Substitutions in a nanobody against restriction endonuclease subunit S

The target is restriction endonuclease subunit S from Enterobacteriaceae.

Target sequence: MSCRYLKIEDFCSTGSGGTPSRAKPEYYEGGDIPWIKSGDLKDSKIYEANEYITAAGLENSSAKIVEKDSILIAMYGATVGRLAILGINAATNQAICNIRPEKTIAD

Starting nanobody, numbered sequentially along the chain: QLQLVESGGGLVQAGGSLRLSCTASGSYFLMGWFRQGPGKEREFVAVIVTEDGRAYYVDSVKGRFTISRDNAKNTLYLQMNSLKSEDTAVYYCAAYTLSDDKLYLYWGKGTRVTVSS

Co-folded model of the target and the binder:
């Protein structure tokens, strides 16, 4: 019997992702952490990112890794309402709401 | 053709309440509300996962707005309490479906909410 009560933080709260400072090339150059922006959401499953950040970039911003199979929604901007499903683990920018995968939500 | 029909908008004084409804046809895995205030771009308000009822809100409405769904009537609701002038906007119902591995987003035409001081 599981009595696990996780603190349920809304995955769609403002500031759930981040943009590492563009003034710091070490946050981007040579990075291997996929970083998804709201403009990358094209109502499809994402297997690759258009931009990558470094561990330093992730660590020094509000960006955080979002797990594979999460649903991403653009919260504002020109792409507001667009959706994607992560096919990889990735960080996201601040304009994306992420919804944790549920075991029964299939493709 | 899939249709989303919003209702329940109107003029209300600050501190008041309104309940918006969105009647939908078809099956959706995610439904939500977005809004567009005067001179602003459209923004996320709330979303609900239809299967399990998990709800997600923008920070500015947490504790004041409640999204819910009546599965039997296929109707989405937004209960808006403690309304503020910054909540003045056209509110849009949104619904997401998956068909043949493609994601589709449908928008309603919107319902206007005006909060007066």
């Amino acid at each position: 019997m599981s009595c696990r009560y996780l603190k349920i933080e809304d995955f769609c709260s403002t500031g759930s992702g981040g943009t590492p400072s563009r003034a710091k090339p070490e946050y981007y150059e040579g990075g291997d952490i996929p970083w998804i922006k709201s403009g990358d959401l094209k109502d499809s499953k994402i297997y690759e990112a258009n931009e990558y950040i470094t561990a330093a970039g992730l660590e020094n911003s509000s960006a955080k890794i979002v797990e594979k199979d999460s649903i991403l929604i653009a919260m504002y901007g020109a792409t507001v309402g667009r959706l994607a499903i992560l096919g990889i683990n990735a960080a996201t920018n601040q304009a994306i709401c992420n919804i944790r995968p549920e075991k029964t939500i299939a493709d | 053709q899939l249709q989303l029909v919003e209702s329940g908008g109107g003029l209300v004084q600050a501190g008041g309440s309104l309940r918006l409804s969105c009647t939908a046809s078809g099956s959706y895995f995610l439904m939500g509300w977005f809004r567009q205030g005067p001179g602003k771009e459209r923004e996320f308000v709330a979303v609900i996962v239809t299967e399990d009822g998990r709800a997600y809100y923008v920070d500015s409405v947490k504790g004041r707005f409640t999204i819910s769904r009546d599965n039997a009537k296929n109707t989405l609701y937004l209960q808006m309490n403690s309304l503020k002038s910054e909540d003045t906007a056209v509110y849009y119902c949104a619904a997401y479906t998956l068909s043949d591995d493609k994601l589709y987003l449908y928008w309603g035409k919107g319902t206007r909410v005006t909060v007066s001081s």

All structures and binding outcomes here are computed predictions, not measurements.

Problem: Nanobody Ala55 grazes target Asp10, and Leu105 rests on target Gly81. What do Ala55→Thr and Leu105→Thr do together?

Solution: The variant is predicted to bind much more tightly and becomes the parent sequence, on which substitutions are made until it is replaced. Thr55 has no steady partner and Thr105 only brushes target Asp43 and Gly81, so the contacts do not explain the gain.

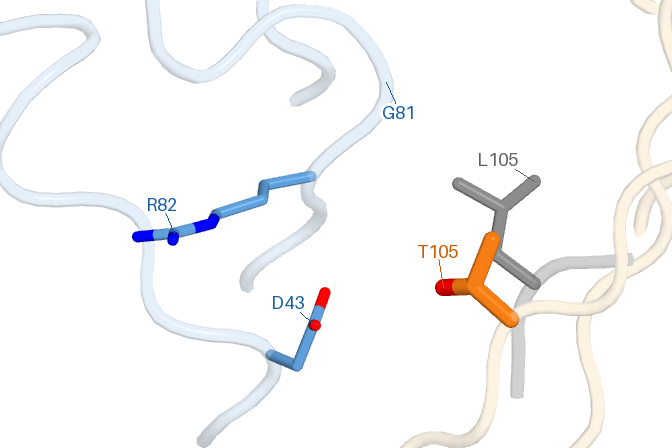
Leu105→Thr near target Asp43 and Gly81, with the old side chain gray, the new one orange and target residues blue. Throughout, dashed lines are the polar contacts of just the one model drawn; a bond that most other predictions lack is treated as absent in the text.

Problem: Asp52 sits near the like charge of target Glu102, while Leu103 lies against target Asp43, Leu83, Ala84 and Ile85. How do Asp52→His and Leu103→His fare?

Solution: They are expected to reduce affinity greatly. No reliable binding arrangement emerges, so there are no contacts to interpret.

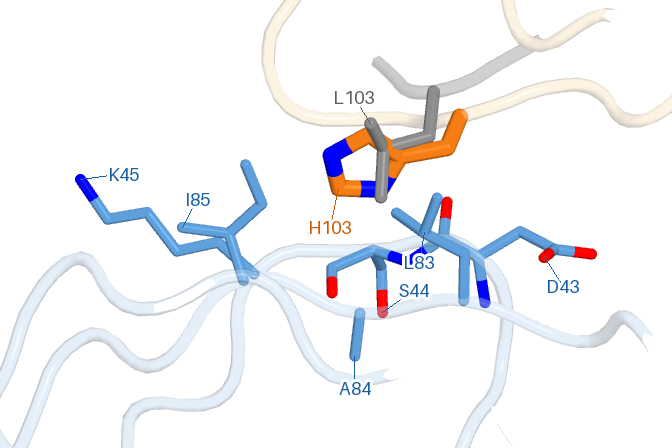
Leu103→His beside target Asp43, Leu83 and Ile85.

Problem: Tyr56 touches target Cys12, Ser13 and Ile99. What if Tyr56→Asn accompanies Asp52→Leu, next to target Glu102?

Solution: Much weaker binding is predicted. Leu52 meets target Glu102, and Asn56 touches target Cys97 and hydrogen-bonds to the backbone of target Asn98. Nanobody Leu30 loses target Ile73 and Ile99. A small amide may be a poor replacement for a broad ring.

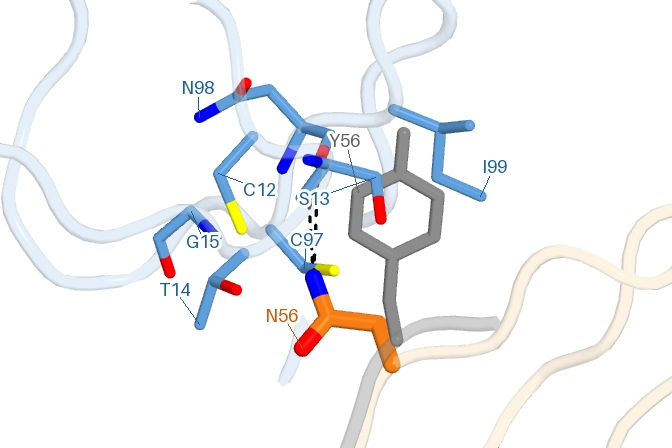
Tyr56→Asn among target Cys12, Cys97, Asn98 and Ile99.

Problem: Val47 contacts target Ile73. What follows from Val47→Tyr with Tyr56→Ser, which takes the ring off target Cys12, Ser13 and Ile99?

Solution: This variant is predicted to bind far more weakly and cannot be placed with confidence. Crowding at 47 or lost packing at 56 could be responsible.

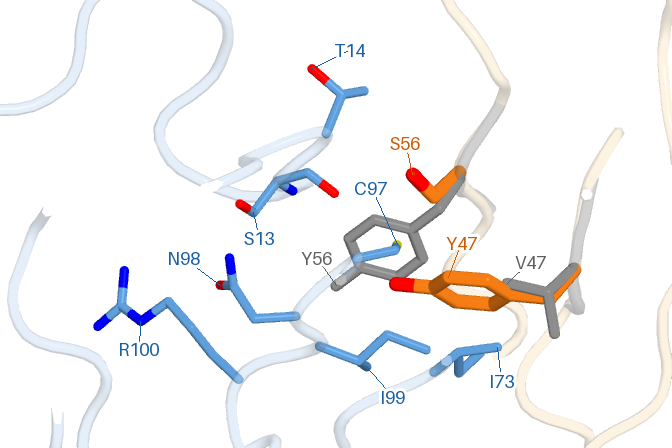
Val47→Tyr and Tyr56→Ser laid onto the parent's pose, near target Ile73 and Ile99.

Problem: Val49 just reaches target Ile99, and Asp52 neighbors target Glu102. Does moving the charge, through Val49→Asp and Asp52→Leu, matter?

Solution: The pair is expected to reduce affinity. Asp49 finds no lasting partner, and Leu52 touches target Glu102 while nanobody Arg54 loses that contact. The relocated acid apparently contributes little.

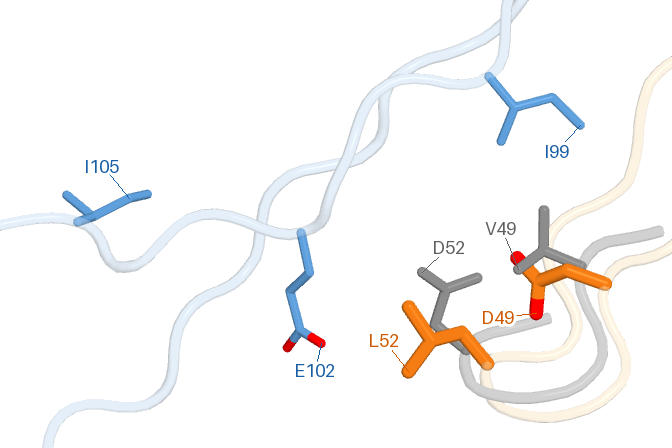
Val49→Asp and Asp52→Leu with target Ile99 and Glu102.

Problem: Tyr96 hydrogen-bonds to the backbone of target Gly81 and, like Leu103, leans on target Leu83. What about Tyr96→Lys with Leu103→Tyr?

Solution: The prediction is weaker binding. Lys96 keeps both contacts and adds a salt bridge to target Asp43, while Tyr103 trades target Ala84 for Ser44. Losses elsewhere, including nanobody Leu30 against target Ile73 and Ile99, may outweigh the new charge pair.

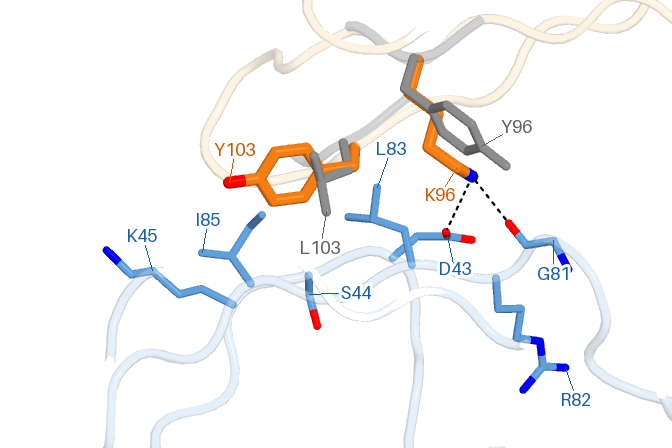
Tyr96→Lys and Leu103→Tyr around target Asp43, Gly81 and Leu83.

Problem: Leu103 covers target Asp43 and Leu83 through Ile85, and Thr105 skims target Asp43 and Gly81. Where do Leu103→Val and Thr105→Leu lead?

Solution: They are expected to reduce affinity sharply. Val103 makes a backbone hydrogen bond with target Asp43 but misses target Ala84 and Ile85, and Leu105 returns to target Gly81. Valine may be too short, though restoring Leu105 could also be costly.

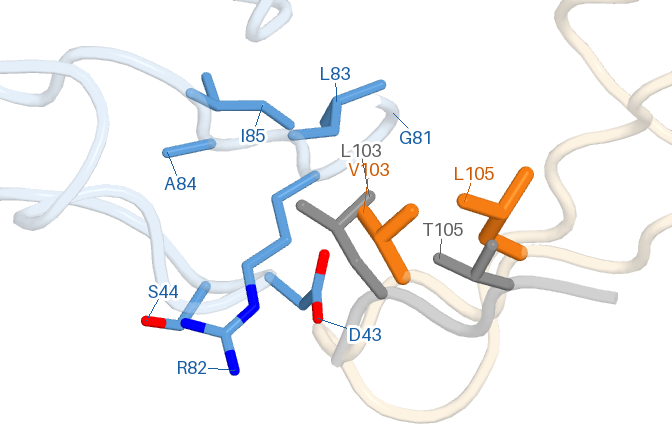
Leu103→Val and Thr105→Leu by target Asp43, Gly81 and Ile85.

Problem: Glu51 grazes target Ile105, Leu98 has no steady partner, and Thr105 brushes target Asp43 and Gly81. What comes of Glu51→Ser, Leu98→Tyr and Thr105→Ser?

Solution: Predicted to bind more tightly, this variant becomes the parent sequence. Ser51 hydrogen-bonds to target Glu102, Tyr98 reaches target Ile85, and Ser105 makes no steady contact. Nanobody Asp101 also engages target Lys45. Removing an acid near target Glu102 and adding aromatic packing may both help.

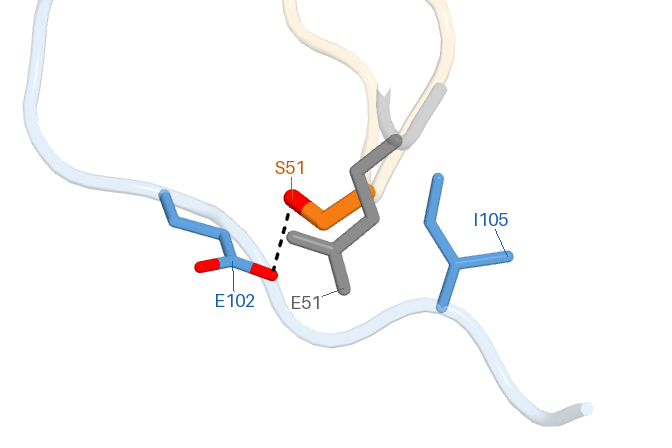
Glu51→Ser beside target Glu102 and Ile105.

Problem: Val49 touches target Ile99, Tyr56 touches target Cys12 and Ile99, and Lys102 skims target Asp43. How do Val49→Tyr, Tyr56→Pro and Lys102→Arg compare?

Solution: Binding is predicted to be far weaker. Tyr49 adds target Ile71, Pro56 meets target Phe11, Cys12 and Cys97, and Arg102 has no stable contact. Losing the ring at 56 may matter, as may nanobody Asp101 losing its backbone bond to target Lys45.

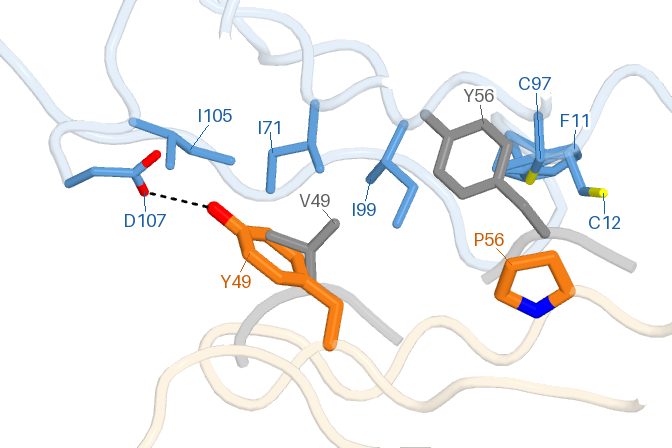
Val49→Tyr and Tyr56→Pro near target Cys12, Ile71 and Ile99.

Problem: Arg54 hydrogen-bonds to the backbone of target Arg100, and Asp52 still faces target Glu102. What happens with Asp52→Leu and Arg54→Trp?

Solution: A large reduction in affinity is expected. Both new residues touch target Glu102, and Trp54 also reaches target Phe11, but the hydrogen bond disappears. Surrounding a charged glutamate with hydrophobic groups may be unfavorable.

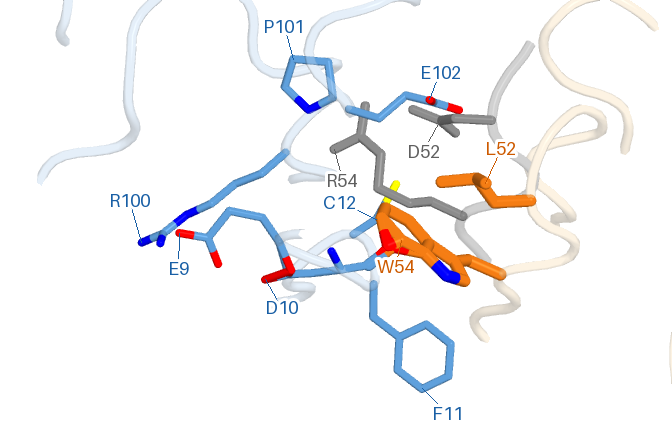
Asp52→Leu and Arg54→Trp with target Phe11, Arg100 and Glu102.

Problem: Asp101 pairs backbones with target Lys45 and hydrogen-bonds to target Tyr47. What does Asp101→Glu do alongside Asp52→Met, by target Glu102?

Solution: The variant is predicted to bind much more weakly. Glu101 preserves those bonds, and Met52 lies against target Glu102. Suspicion falls on losing Asp52, although that change is not isolated.

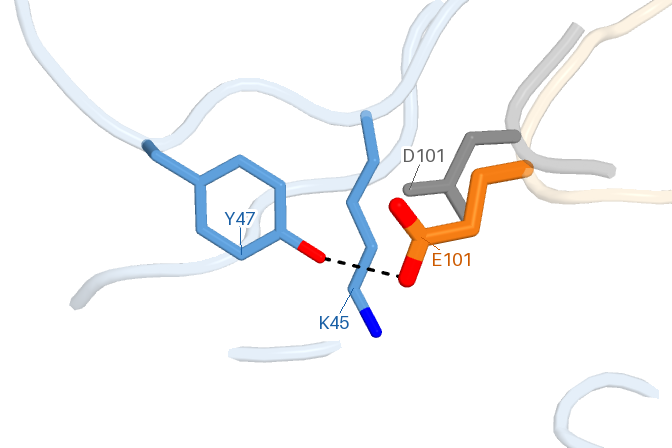
Asp101→Glu beside target Lys45 and Tyr47.

Problem: Tyr56 contacts target Cys12 and Ile99, Tyr96 contacts target Gly81 and Leu83, and Asp101 holds target Lys45 and Tyr47. What results from Tyr56→Gly, Tyr96→Ile and Asp101→Leu?

Solution: These substitutions are expected to reduce affinity. The nanobody sits differently, with Gly56 grazing target Met75 and Val80, Ile96 on target Leu83, and Leu101 on target Asp69. The replaced residues probably help set its orientation.

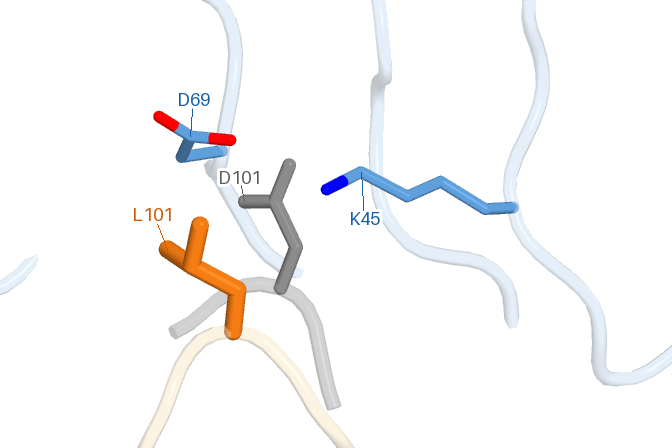
Asp101→Leu near target Lys45 and Asp69, with the parent laid onto the variant's pose.

Problem: Ser51 hydrogen-bonds to target Glu102, and Tyr98 rests on target Ile85. Do Ser51→Thr and Tyr98→His shift the balance?

Solution: Predicted affinity is essentially unchanged, and the parent sequence stays. Thr51 keeps the bond, presumably through its hydroxyl. His98 has no steady contact, perhaps offset by nanobody Phe29 meeting target Leu83.

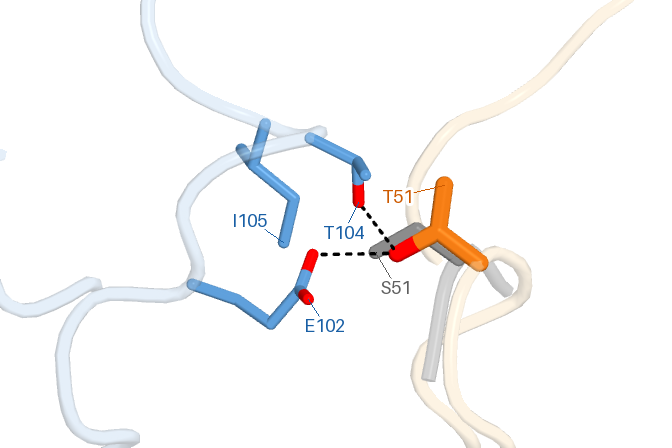
Ser51→Thr next to target Glu102 and Ile105.

Problem: Arg54 and Tyr96 hydrogen-bond to the target backbone at Arg100 and Gly81, respectively. What is the effect of Arg54→Ile and Tyr96→Trp?

Solution: The pair is expected to enhance affinity and enters the parent sequence. Both bonds go, but Ile54 settles against target Ile99 and Pro101, Trp96 retains the contact with target Leu83, and nanobody Asp52 gains a hydrogen bond to the backbone of target Glu102. That bond and the nonpolar packing plausibly repay the loss.

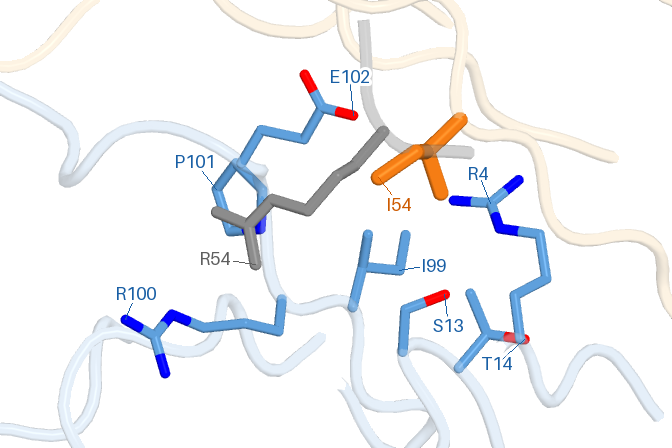
Arg54→Ile among target Ile99, Arg100 and Pro101.

Problem: Asp52 now bonds to target Glu102, Ile54 contacts target Ile99 and Pro101, and Leu103 covers target Asp43 and Leu83 through Ile85. How do Asp52→Asn, Ile54→Arg and Leu103→Ile fare?

Solution: Far weaker binding is predicted. Asn52 only grazes target Glu102, Arg54 forms a salt bridge with target Asp10, and Ile103 keeps leucine's partners. The lost bond at 52 and lost packing at 54 are plausible causes.

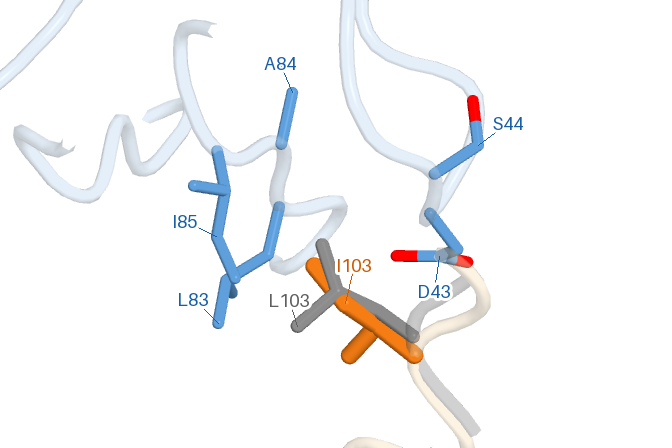
Leu103→Ile against target Asp43, Leu83 and Ile85.

Problem: What if Leu103→Ile, on that same patch, comes instead with Asp52→Tyr, replacing the acid bonded to target Glu102?

Solution: This variant is also predicted to bind much more weakly. Ile103 again keeps the contacts, while Tyr52 leaves target Glu102 and merely brushes target Ile8 and Lys103. The lost bond may explain this, but a cost from isoleucine's different branching cannot be excluded.

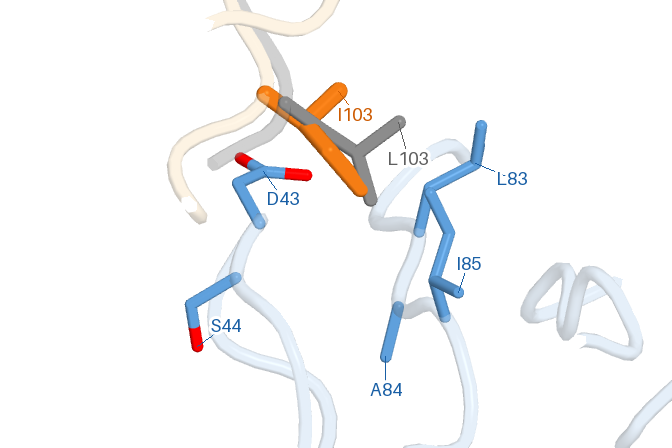
Leu103→Ile with target Asp43, Ala84 and Ile85.

Problem: Ile54 lies on target Ile99 and Pro101, and Lys102 lightly touches target Asp43 and Ser44. What do Ile54→Arg and Lys102→Gln bring?

Solution: They are expected to reduce affinity. Gln102 keeps the same faint contacts. Arg54 forms a salt bridge with target Asp10 and bonds to the backbone of target Arg100, but sits near that residue's positive charge, and nanobody Asp52 loses its bond to target Glu102. Isoleucine seems the better fit here.

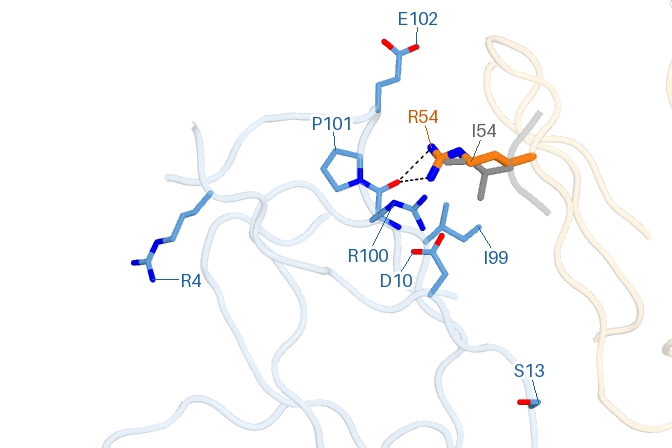
Ile54→Arg near target Asp10, Ile99, Arg100 and Pro101.

The best design overall carries Glu51→Ser, Arg54→Ile, Ala55→Thr, Tyr96→Trp, Leu98→Tyr and Leu105→Ser. It is predicted to bind far more tightly than the start, with a confidently modelled interface.

Final sequence: QLQLVESGGGLVQAGGSLRLSCTASGSYFLMGWFRQGPGKEREFVAVIVTSDGITYYVDSVKGRFTISRDNAKNTLYLQMNSLKSEDTAVYYCAAWTYSDDKLYSYWGKGTRVTVSS

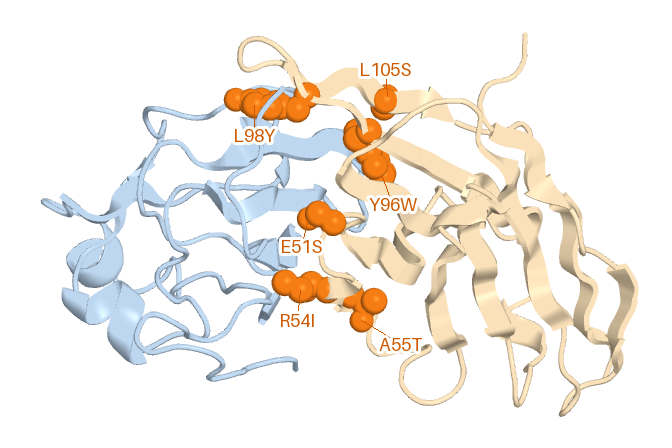
The final complex, with the target pale blue, the nanobody pale orange and side chains that differ from the start as orange spheres.

What, then, does this target want? The predictions favor broad hydrophobic coverage: nanobody Ile54 and aromatic Tyr56 on target Ile99, Trp96 and Leu103 on target Leu83, and Tyr98 on target Ile85, though histidine appears tolerated at 98. Nanobody Phe44 and Val47 cover target Ile73, while Phe34 and Trp107 cover target Gly81. Among polar residues, they favor a small hydroxyl side chain at 51 and aspartate at 52 by target Glu102, Asp101 against target Lys45 and Tyr47, and serine or threonine at 105.

The predictions argue against replacing nanobody Asp52, Tyr56 or Leu103. Every variant that does so has weaker predicted binding, although each also carries another substitution. They likewise caution against judging by charge alone: Asp52 stays despite a neighboring acid, and no variant with a new salt bridge at 54 or 96 is predicted to bind more tightly than its parent.